Fitting an antibody to a charged patch on a DUF2187 protein

This site on a DUF2187 domain-containing protein from Bacillaceae mixes arginines, lysines and glutamates with aliphatic and aromatic side chains. A binder has to cover the greasy parts while offering partners to any charges it takes out of water.

The target sequence is: MANIGDVVEFKRRDLNIIGKVSLVKELSCIVDIDLDVATYFGYETPKTVVRHGNYKIISSPESVYSSKLHAAEL

The starting antibody Fv is: VH: QVQLQESGPGLVKPSQTLSLTCSFSGFSLSNNGNAVGWIRQPSGKGLEWLAHIEWDDEKYYNPSLKSRLTISKDTSKNQVSLKITSVTAADTAVYFCAHRNPDMYYFAYWGQGTLVTVSS VL: DIQMTQSTSSLSASVGDRVTITCRASQSFDIPVNWYQQKPGKAVKLLIYYDNNLLSGVPSRFSGSGSGTDYTLTISSLQQEDFATYFCQQYHNGLFTFGQGTKLEIK

Modelled complex:
Amino acid sequence: MANIGDVVEFKRRDLNIIGKVSLVKELSCIVDIDLDVATYFGYETPKTVVRHGNYKIISSPESVYSSKLHAAEL
Amino acid sequence: QVQLQESGPGLVKPSQTLSLTCSFSGFSLSNNGNAVGWIRQPSGKGLEWLAHIEWDDEKYYNPSLKSRLTISKDTSKNQVSLKITSVTAADTAVYFCAHRNPDMYYFAYWGQGTLVTVSS
Amino acid sequence: DIQMTQSTSSLSASVGDRVTITCRASQSFDIPVNWYQQKPGKAVKLLIYYDNNLLSGVPSRFSGSGSGTDYTLTISSLQQEDFATYFCQQYHNGLFTFGQGTKLEIK
Repeated sequence: MANIGDVVEFKRRDLNIIGKVSLVKELSCIVDIDLDVATYFGYETPKTVVRHGNYKIISSPESVYSSKLHAAEL
Repeated sequence: QVQLQESGPGLVKPSQTLSLTCSFSGFSLSNNGNAVGWIRQPSGKGLEWLAHIEWDDEKYYNPSLKSRLTISKDTSKNQVSLKITSVTAADTAVYFCAHRNPDMYYFAYWGQGTLVTVSS
Repeated sequence: DIQMTQSTSSLSASVGDRVTITCRASQSFDIPVNWYQQKPGKAVKLLIYYDNNLLSGVPSRFSGSGSGTDYTLTISSLQQEDFATYFCQQYHNGLFTFGQGTKLEIK
């Protein structure tokens, strides 16, 4: 399950879409996407809903923090 | 410029079938990303979602009313129709049609509504 | 059945007041809650989408909040043009449910 600020990848109409999580709900998250992507899909706003399990986490602010902490212990 | 306008009979007798038409512009129901729904509002009461139909002809109905509802589209005329069978006074309401994108979970653009009265 | 309950059907307030309208879901939603405004004799307008996002052109005095099953719409300084009925809305598995509405009357 993603956290706010995570970068995720998900599919729509066989396109891979990358966006940033801006809100986490119990069963889904709200993902901020590029305006060009929103325009292509006809969305009124550059935000969309993705259910948990329908995305991959590809980057996380927490992973950067954890890497810094690990390096400091070495 | 998404615009929708409802039309209906104004007055319908009990037990008859109520037929409503939504005429719209600014999108096509042959194109991915478009759906039209029907919502009604009895006088002084809340909103009740009835049905919606998506660009790929997928249809969704309010379960409490499903046996009486039929939604359909005529993509070439930019129209969506709703039929409600066996009407009673409880079906007296303002009827709205509205647009949504199936990937978005709200109705963004609404018509002005049309009043339908069920009376003897 | 999944229900949205607006326990207050009518609320009176004065211009300049802070007003809070509440909405309770019978279950946690898959999808964030949306809020609509309806002025007398007018079409319904989407006001707030996905809990707390204002639609373009909505005054900043409107805000939304909530989590789990409890959601609120707040008007920070009530204006004369805010006299309207407000509805919350949820979505679950192809089905839309609206709250019963809260009619805001200005004293």

All structures and outcomes here come from computation, not experiment. Binder residues carry H: for the heavy chain or L: for the light chain, target residues have no prefix, and numbering is sequential along each chain. Each design is built on the current lead, initially the starting Fv, and compared with it.

The H:M104F + H:Y106K + L:D30H changes seem to hurt predicted binding badly. In the lead, H:M104 rests against Y43, H:Y106 hydrogen-bonds to E44, and L:D30 forms a salt bridge with R51. The variant cannot be placed reliably on the target, and no single change can be blamed.

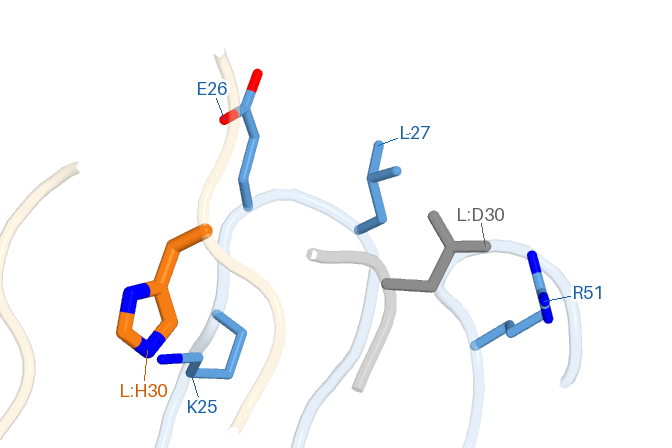
L:D30H is overlaid on the earlier pose near K25, E26, L27 and R51, with the old side chain gray, the new one orange and target residues blue. These views use one predicted model apiece and draw its polar contacts as dashes; the description keeps to bonds found in a majority of the models.

The H:D103S variant is predicted to bind far less avidly than the current lead. This CDR-H3 aspartate lies against R12 and Y43 and hydrogen-bonds to the tyrosine. Serine gives no dependable binding pose, suggesting that the acid's reach or charge matters.

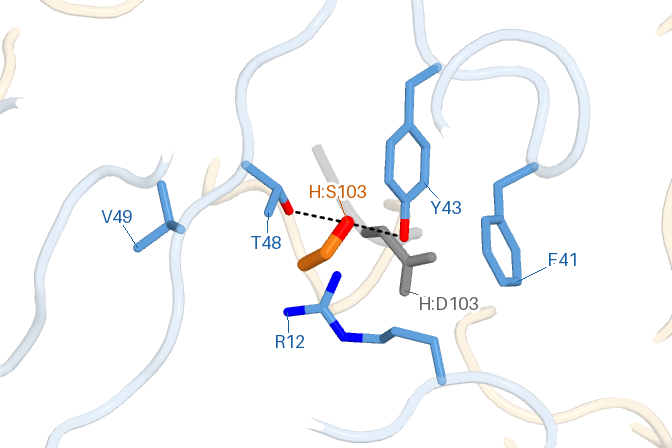
H:D103S is shown with R12, F41, Y43 and T48.

The predicted effect of H:N32H + L:D30F + L:N53P on binding is a large reduction. The original residues meet R13, R51 and K47, respectively. Losing a salt bridge or forcing proline into CDR-L2 could be costly, but the variant's placement is too uncertain to tell.

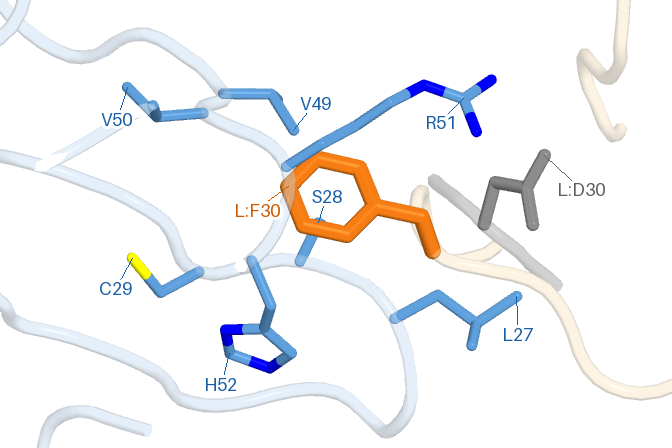
L:D30F is overlaid on the earlier pose near L27, S28, V49 and R51.

The H:N32P change seems to do nothing to predicted binding. Proline in CDR-H1 gives up the asparagine's hydrogen bond to R13 but still leans on that arginine, so the bond appears dispensable. The starting Fv remains the lead.

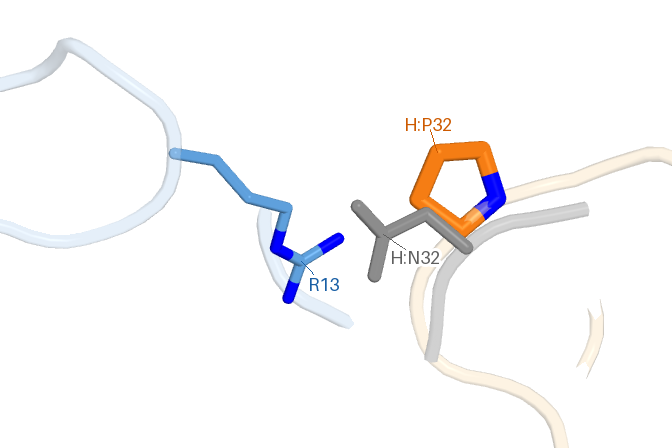
H:N32P is shown beside R13.

The L:Y49R variant is expected to bind much less avidly than the current lead. This framework tyrosine sits against T45 and K47. Arginine would bring positive charge close to the lysine, a plausible penalty, although no trustworthy pose emerges to confirm it.

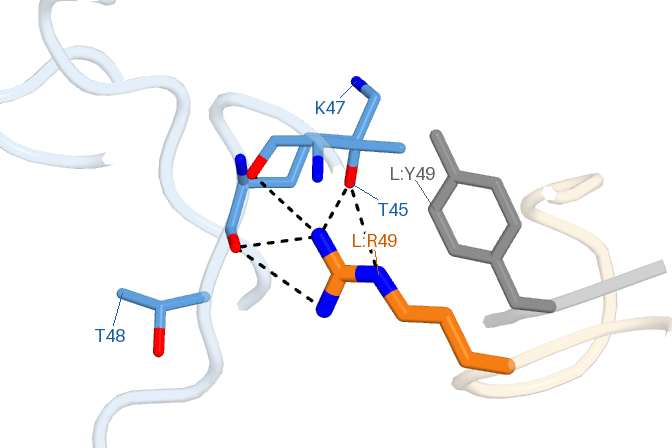
L:Y49R is shown with T45, K47 and T48.

The computed effect of L:N53I on binding is a reduction. Isoleucine touches K47 as asparagine does, while H:Y106 gains packing against E44 and H:Y109 loses it. A greasy side chain that reaches no new surface may be a poor trade beside a lysine.

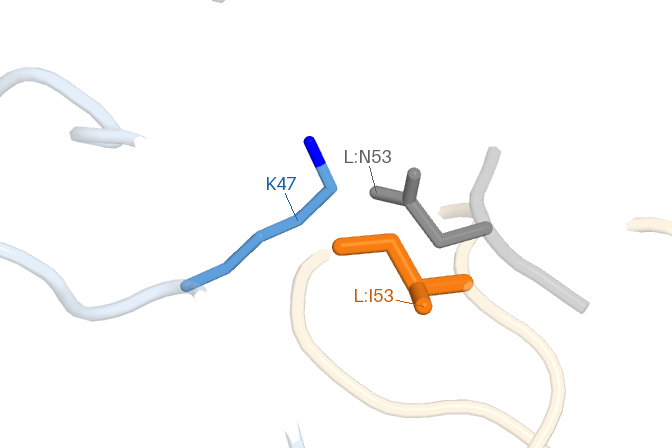
L:N53I is shown beside K47.

The H:Y106F change seems to leave predicted binding about the same, and it is not kept. Removing the hydroxyl removes a hydrogen bond to E44, but the ring now lies against that glutamate, which may compensate.

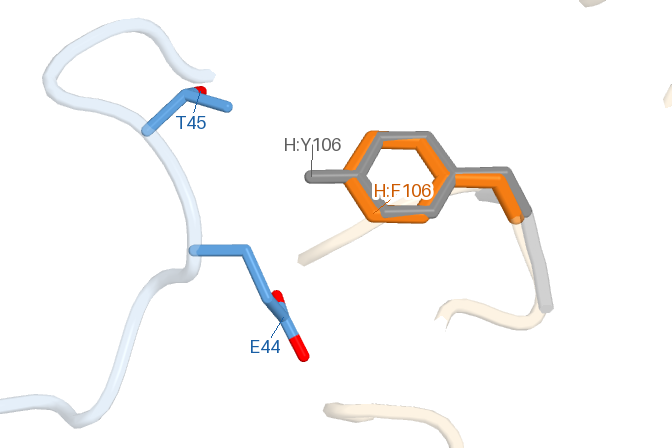
H:Y106F is shown with E44 and T45.

The H:N101W + L:P32W + L:D51L variant is predicted to bind far less avidly than the current lead. Originally, H:N101 hydrogen-bonds to the F41 backbone, L:P32 nestles among K25, I30 and V49, and L:D51 pairs with the charge of K25. No reliable complex results, perhaps because of added bulk, lost polar partners or both.

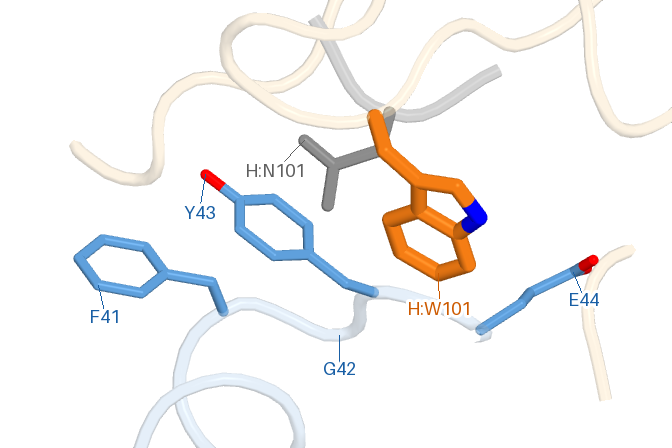
H:N101W is shown with F41, G42, Y43 and E44.

The predicted effect of H:M104Q on binding is a large improvement. Glutamine keeps methionine's contact with Y43 and adds hydrogen bonds to T48 and the K47 backbone. Its amide probably satisfies polar groups that a thioether of similar reach cannot. Nearby, the H:D103 backbone bonds to T48 and H:Y106 bonds to T45. CDR-L1 also rearranges, with L:D30 leaving S28 and R51 for E26 and a salt bridge with K25. This design becomes the current lead.

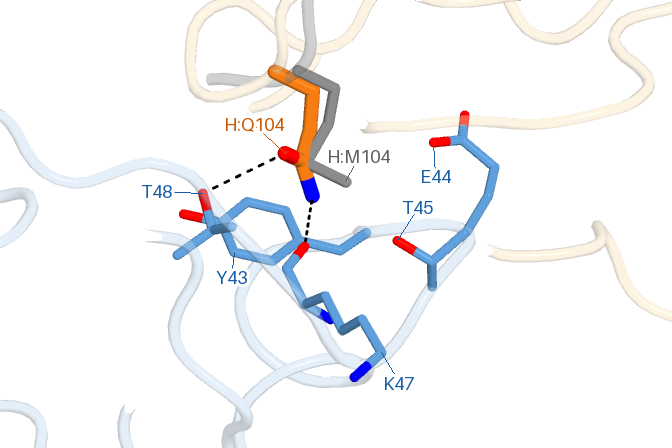
H:M104Q is shown with Y43, T45, K47 and T48.

The L:D30Q + L:Y49W + L:N53D changes seem to hurt predicted binding. L:D53 gains a salt bridge with K47, but L:Q30 gives up the one with K25, and L:W49 touches T45 without reaching K47. The new charge pair apparently cannot cover the combined losses.

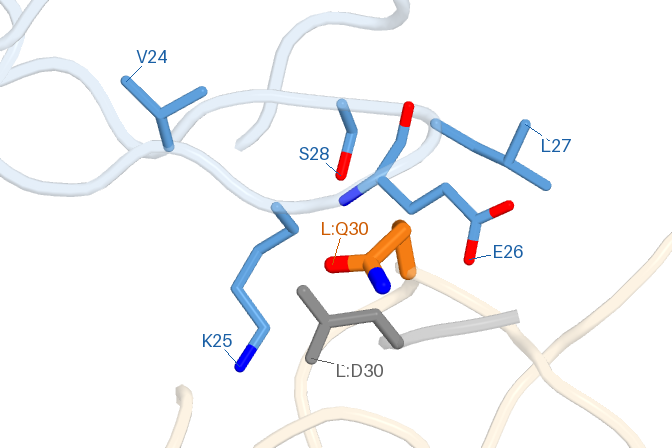
L:D30Q is shown with K25, E26, L27 and S28.

The H:G33V + L:D30A + L:L55D variant is expected to bind far less avidly than the current lead. The antibody adopts a different pose, with L:A30 against R13 instead of K25 and E26. H:V33 loses glycine's glancing contacts with R13 and F41, and L:D55 grazes R51 where leucine brushes T45. Any of the changes could drive this shift.

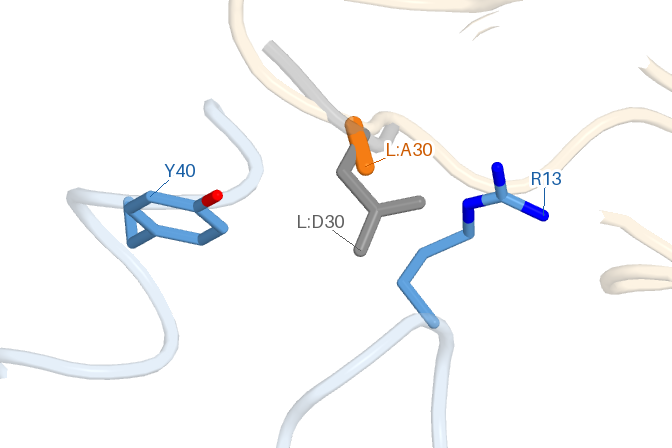
L:D30A is shown near R13 and Y40, with the old binder overlaid on the new pose.

The predicted effect of H:N32P, now judged against a lead carrying H:Q104, is an improvement. Proline again keeps contact with R13 without the hydrogen bond. H:D103 loses a salt bridge to R13, while L:F29 and the L:D30 backbone gain contacts with E26. Loop stiffening might help, though the local contacts do not explain why it would only in this background. The change is carried forward.

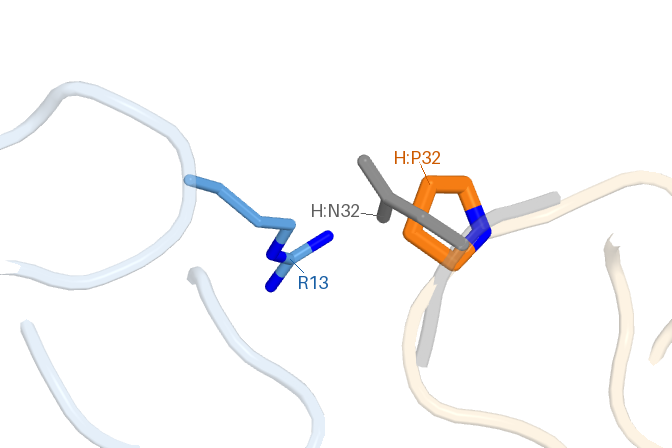
H:N32P is shown next to R13.

The L:D51W change seems to hurt predicted binding severely. Tryptophan still touches L23 but cannot replace the salt bridge to K25. Hydrogen bonds from H:H99 to E44 and from H:Q104 to T48 also disappear, so the lost charge or extra bulk may unsettle the wider interface.

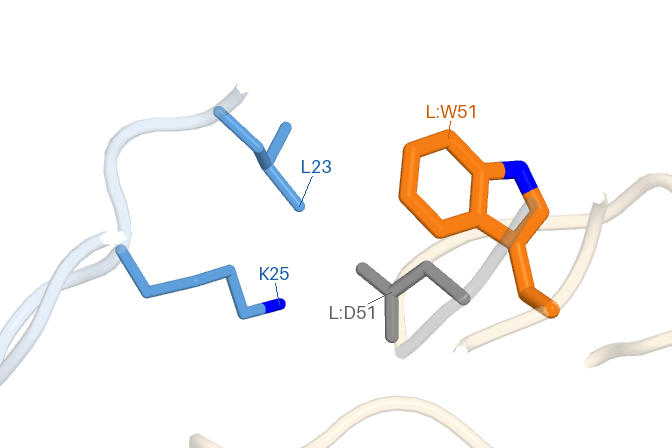
L:D51W is shown with L23 and K25.

The H:D103H variant is predicted to bind much less avidly than the current lead. Histidine preserves the contacts with R12, Y43 and T48 and even adds F41, although H:H99 loses its bond to E44. Together with the serine result, this suggests that negative charge near R12 and R13 matters more than added contact.

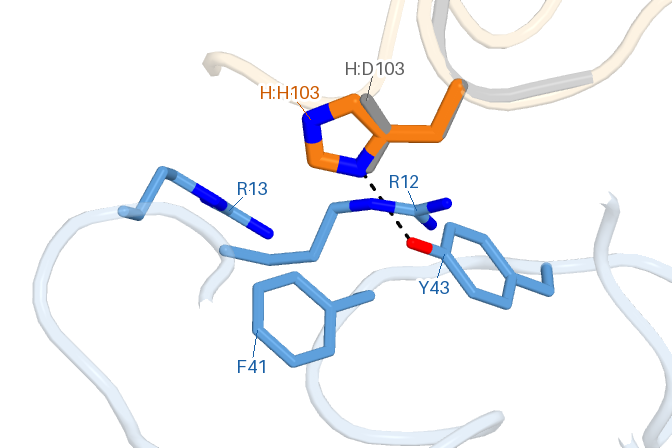
H:D103H is shown with R12, R13, F41 and Y43.

The computed effect of L:I31L + L:N52I + L:N53F on binding is an improvement. Where L:N53 meets only K47, phenylalanine also spreads over S22, L23 and I30. L:L31 only skims K25 and L27, and L:I52 brushes L23 where asparagine has no lasting contact. The ring's reach onto hydrophobic strand surface, which L:N53I lacks, is the likeliest explanation, but no design isolates it. All three changes enter the lead.

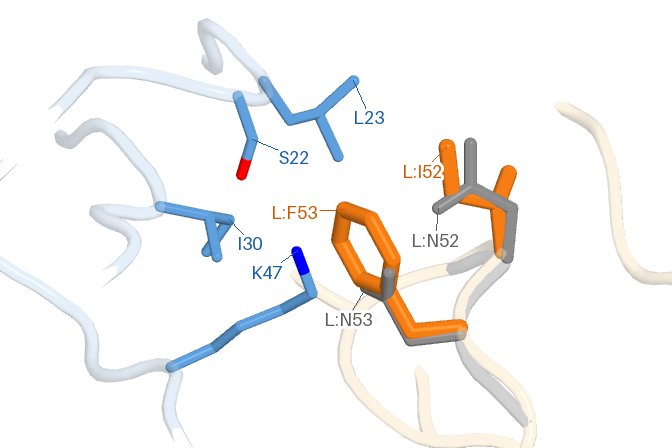
L:N53F and L:N52I are shown with S22, L23, I30 and K47.

The H:Q104F + L:S28E + L:L31I changes seem to hurt predicted binding greatly. H:F104 lies against Y43, E44 and T48 but cannot make glutamine's hydrogen bonds, L:E28 brings a like charge close to E26, and L:I31 merely grazes V49 and R51. CDR-H3 also loses polar links to E44, F41 and R12. Lost bonds and repulsion may both contribute.

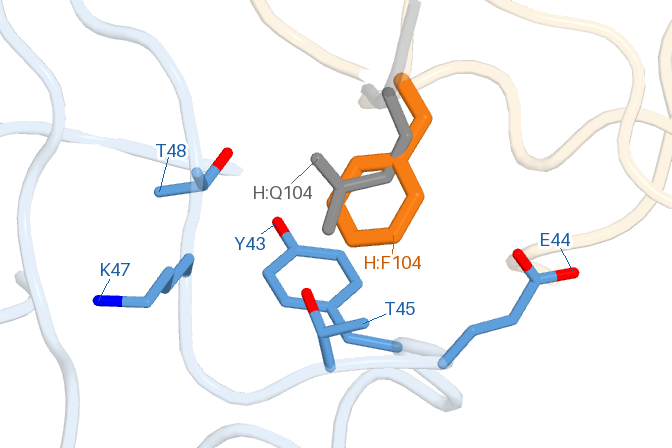
H:Q104F is shown with Y43, E44, K47 and T48.

The best design overall carries H:N32P + H:M104Q + L:I31L + L:N52I + L:N53F. It has a confidently modelled interface and is predicted to bind far better than the starting Fv.

Its sequence is: VH: QVQLQESGPGLVKPSQTLSLTCSFSGFSLSNPGNAVGWIRQPSGKGLEWLAHIEWDDEKYYNPSLKSRLTISKDTSKNQVSLKITSVTAADTAVYFCAHRNPDQYYFAYWGQGTLVTVSS VL: DIQMTQSTSSLSASVGDRVTITCRASQSFDLPVNWYQQKPGKAVKLLIYYDIFLLSGVPSRFSGSGSGTDYTLTISSLQQEDFATYFCQQYHNGLFTFGQGTKLEIK

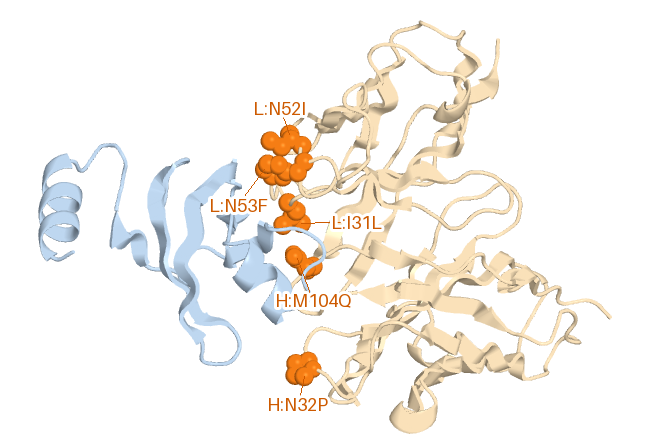
The whole final complex shows the target in pale blue and the binder in pale orange, with side chains that differ from the start as orange spheres.

Against this target, the predictions favor a polar core in CDR-H3: aspartate at H:103 beside R12 and Y43, and glutamine at H:104 bonding to T48 and the K47 backbone. H:H99 and H:N101 add hydrogen bonds along the stretch from F41 to E44. H:106 accepts tyrosine or phenylalanine in the starting background, and proline at H:32 is favored once H:Q104 is present.

On the light chain, they favor acids near K25, at L:51 and less certainly L:30, with aromatic rings over the neighboring strands: tyrosines at L:49 and L:50 and probably phenylalanine at L:53. They argue against removing the acids at H:103 or L:51, placing arginine at L:49 or isoleucine at L:53, and, more tentatively, putting phenylalanine at H:104 or glutamate at L:28 beside E26.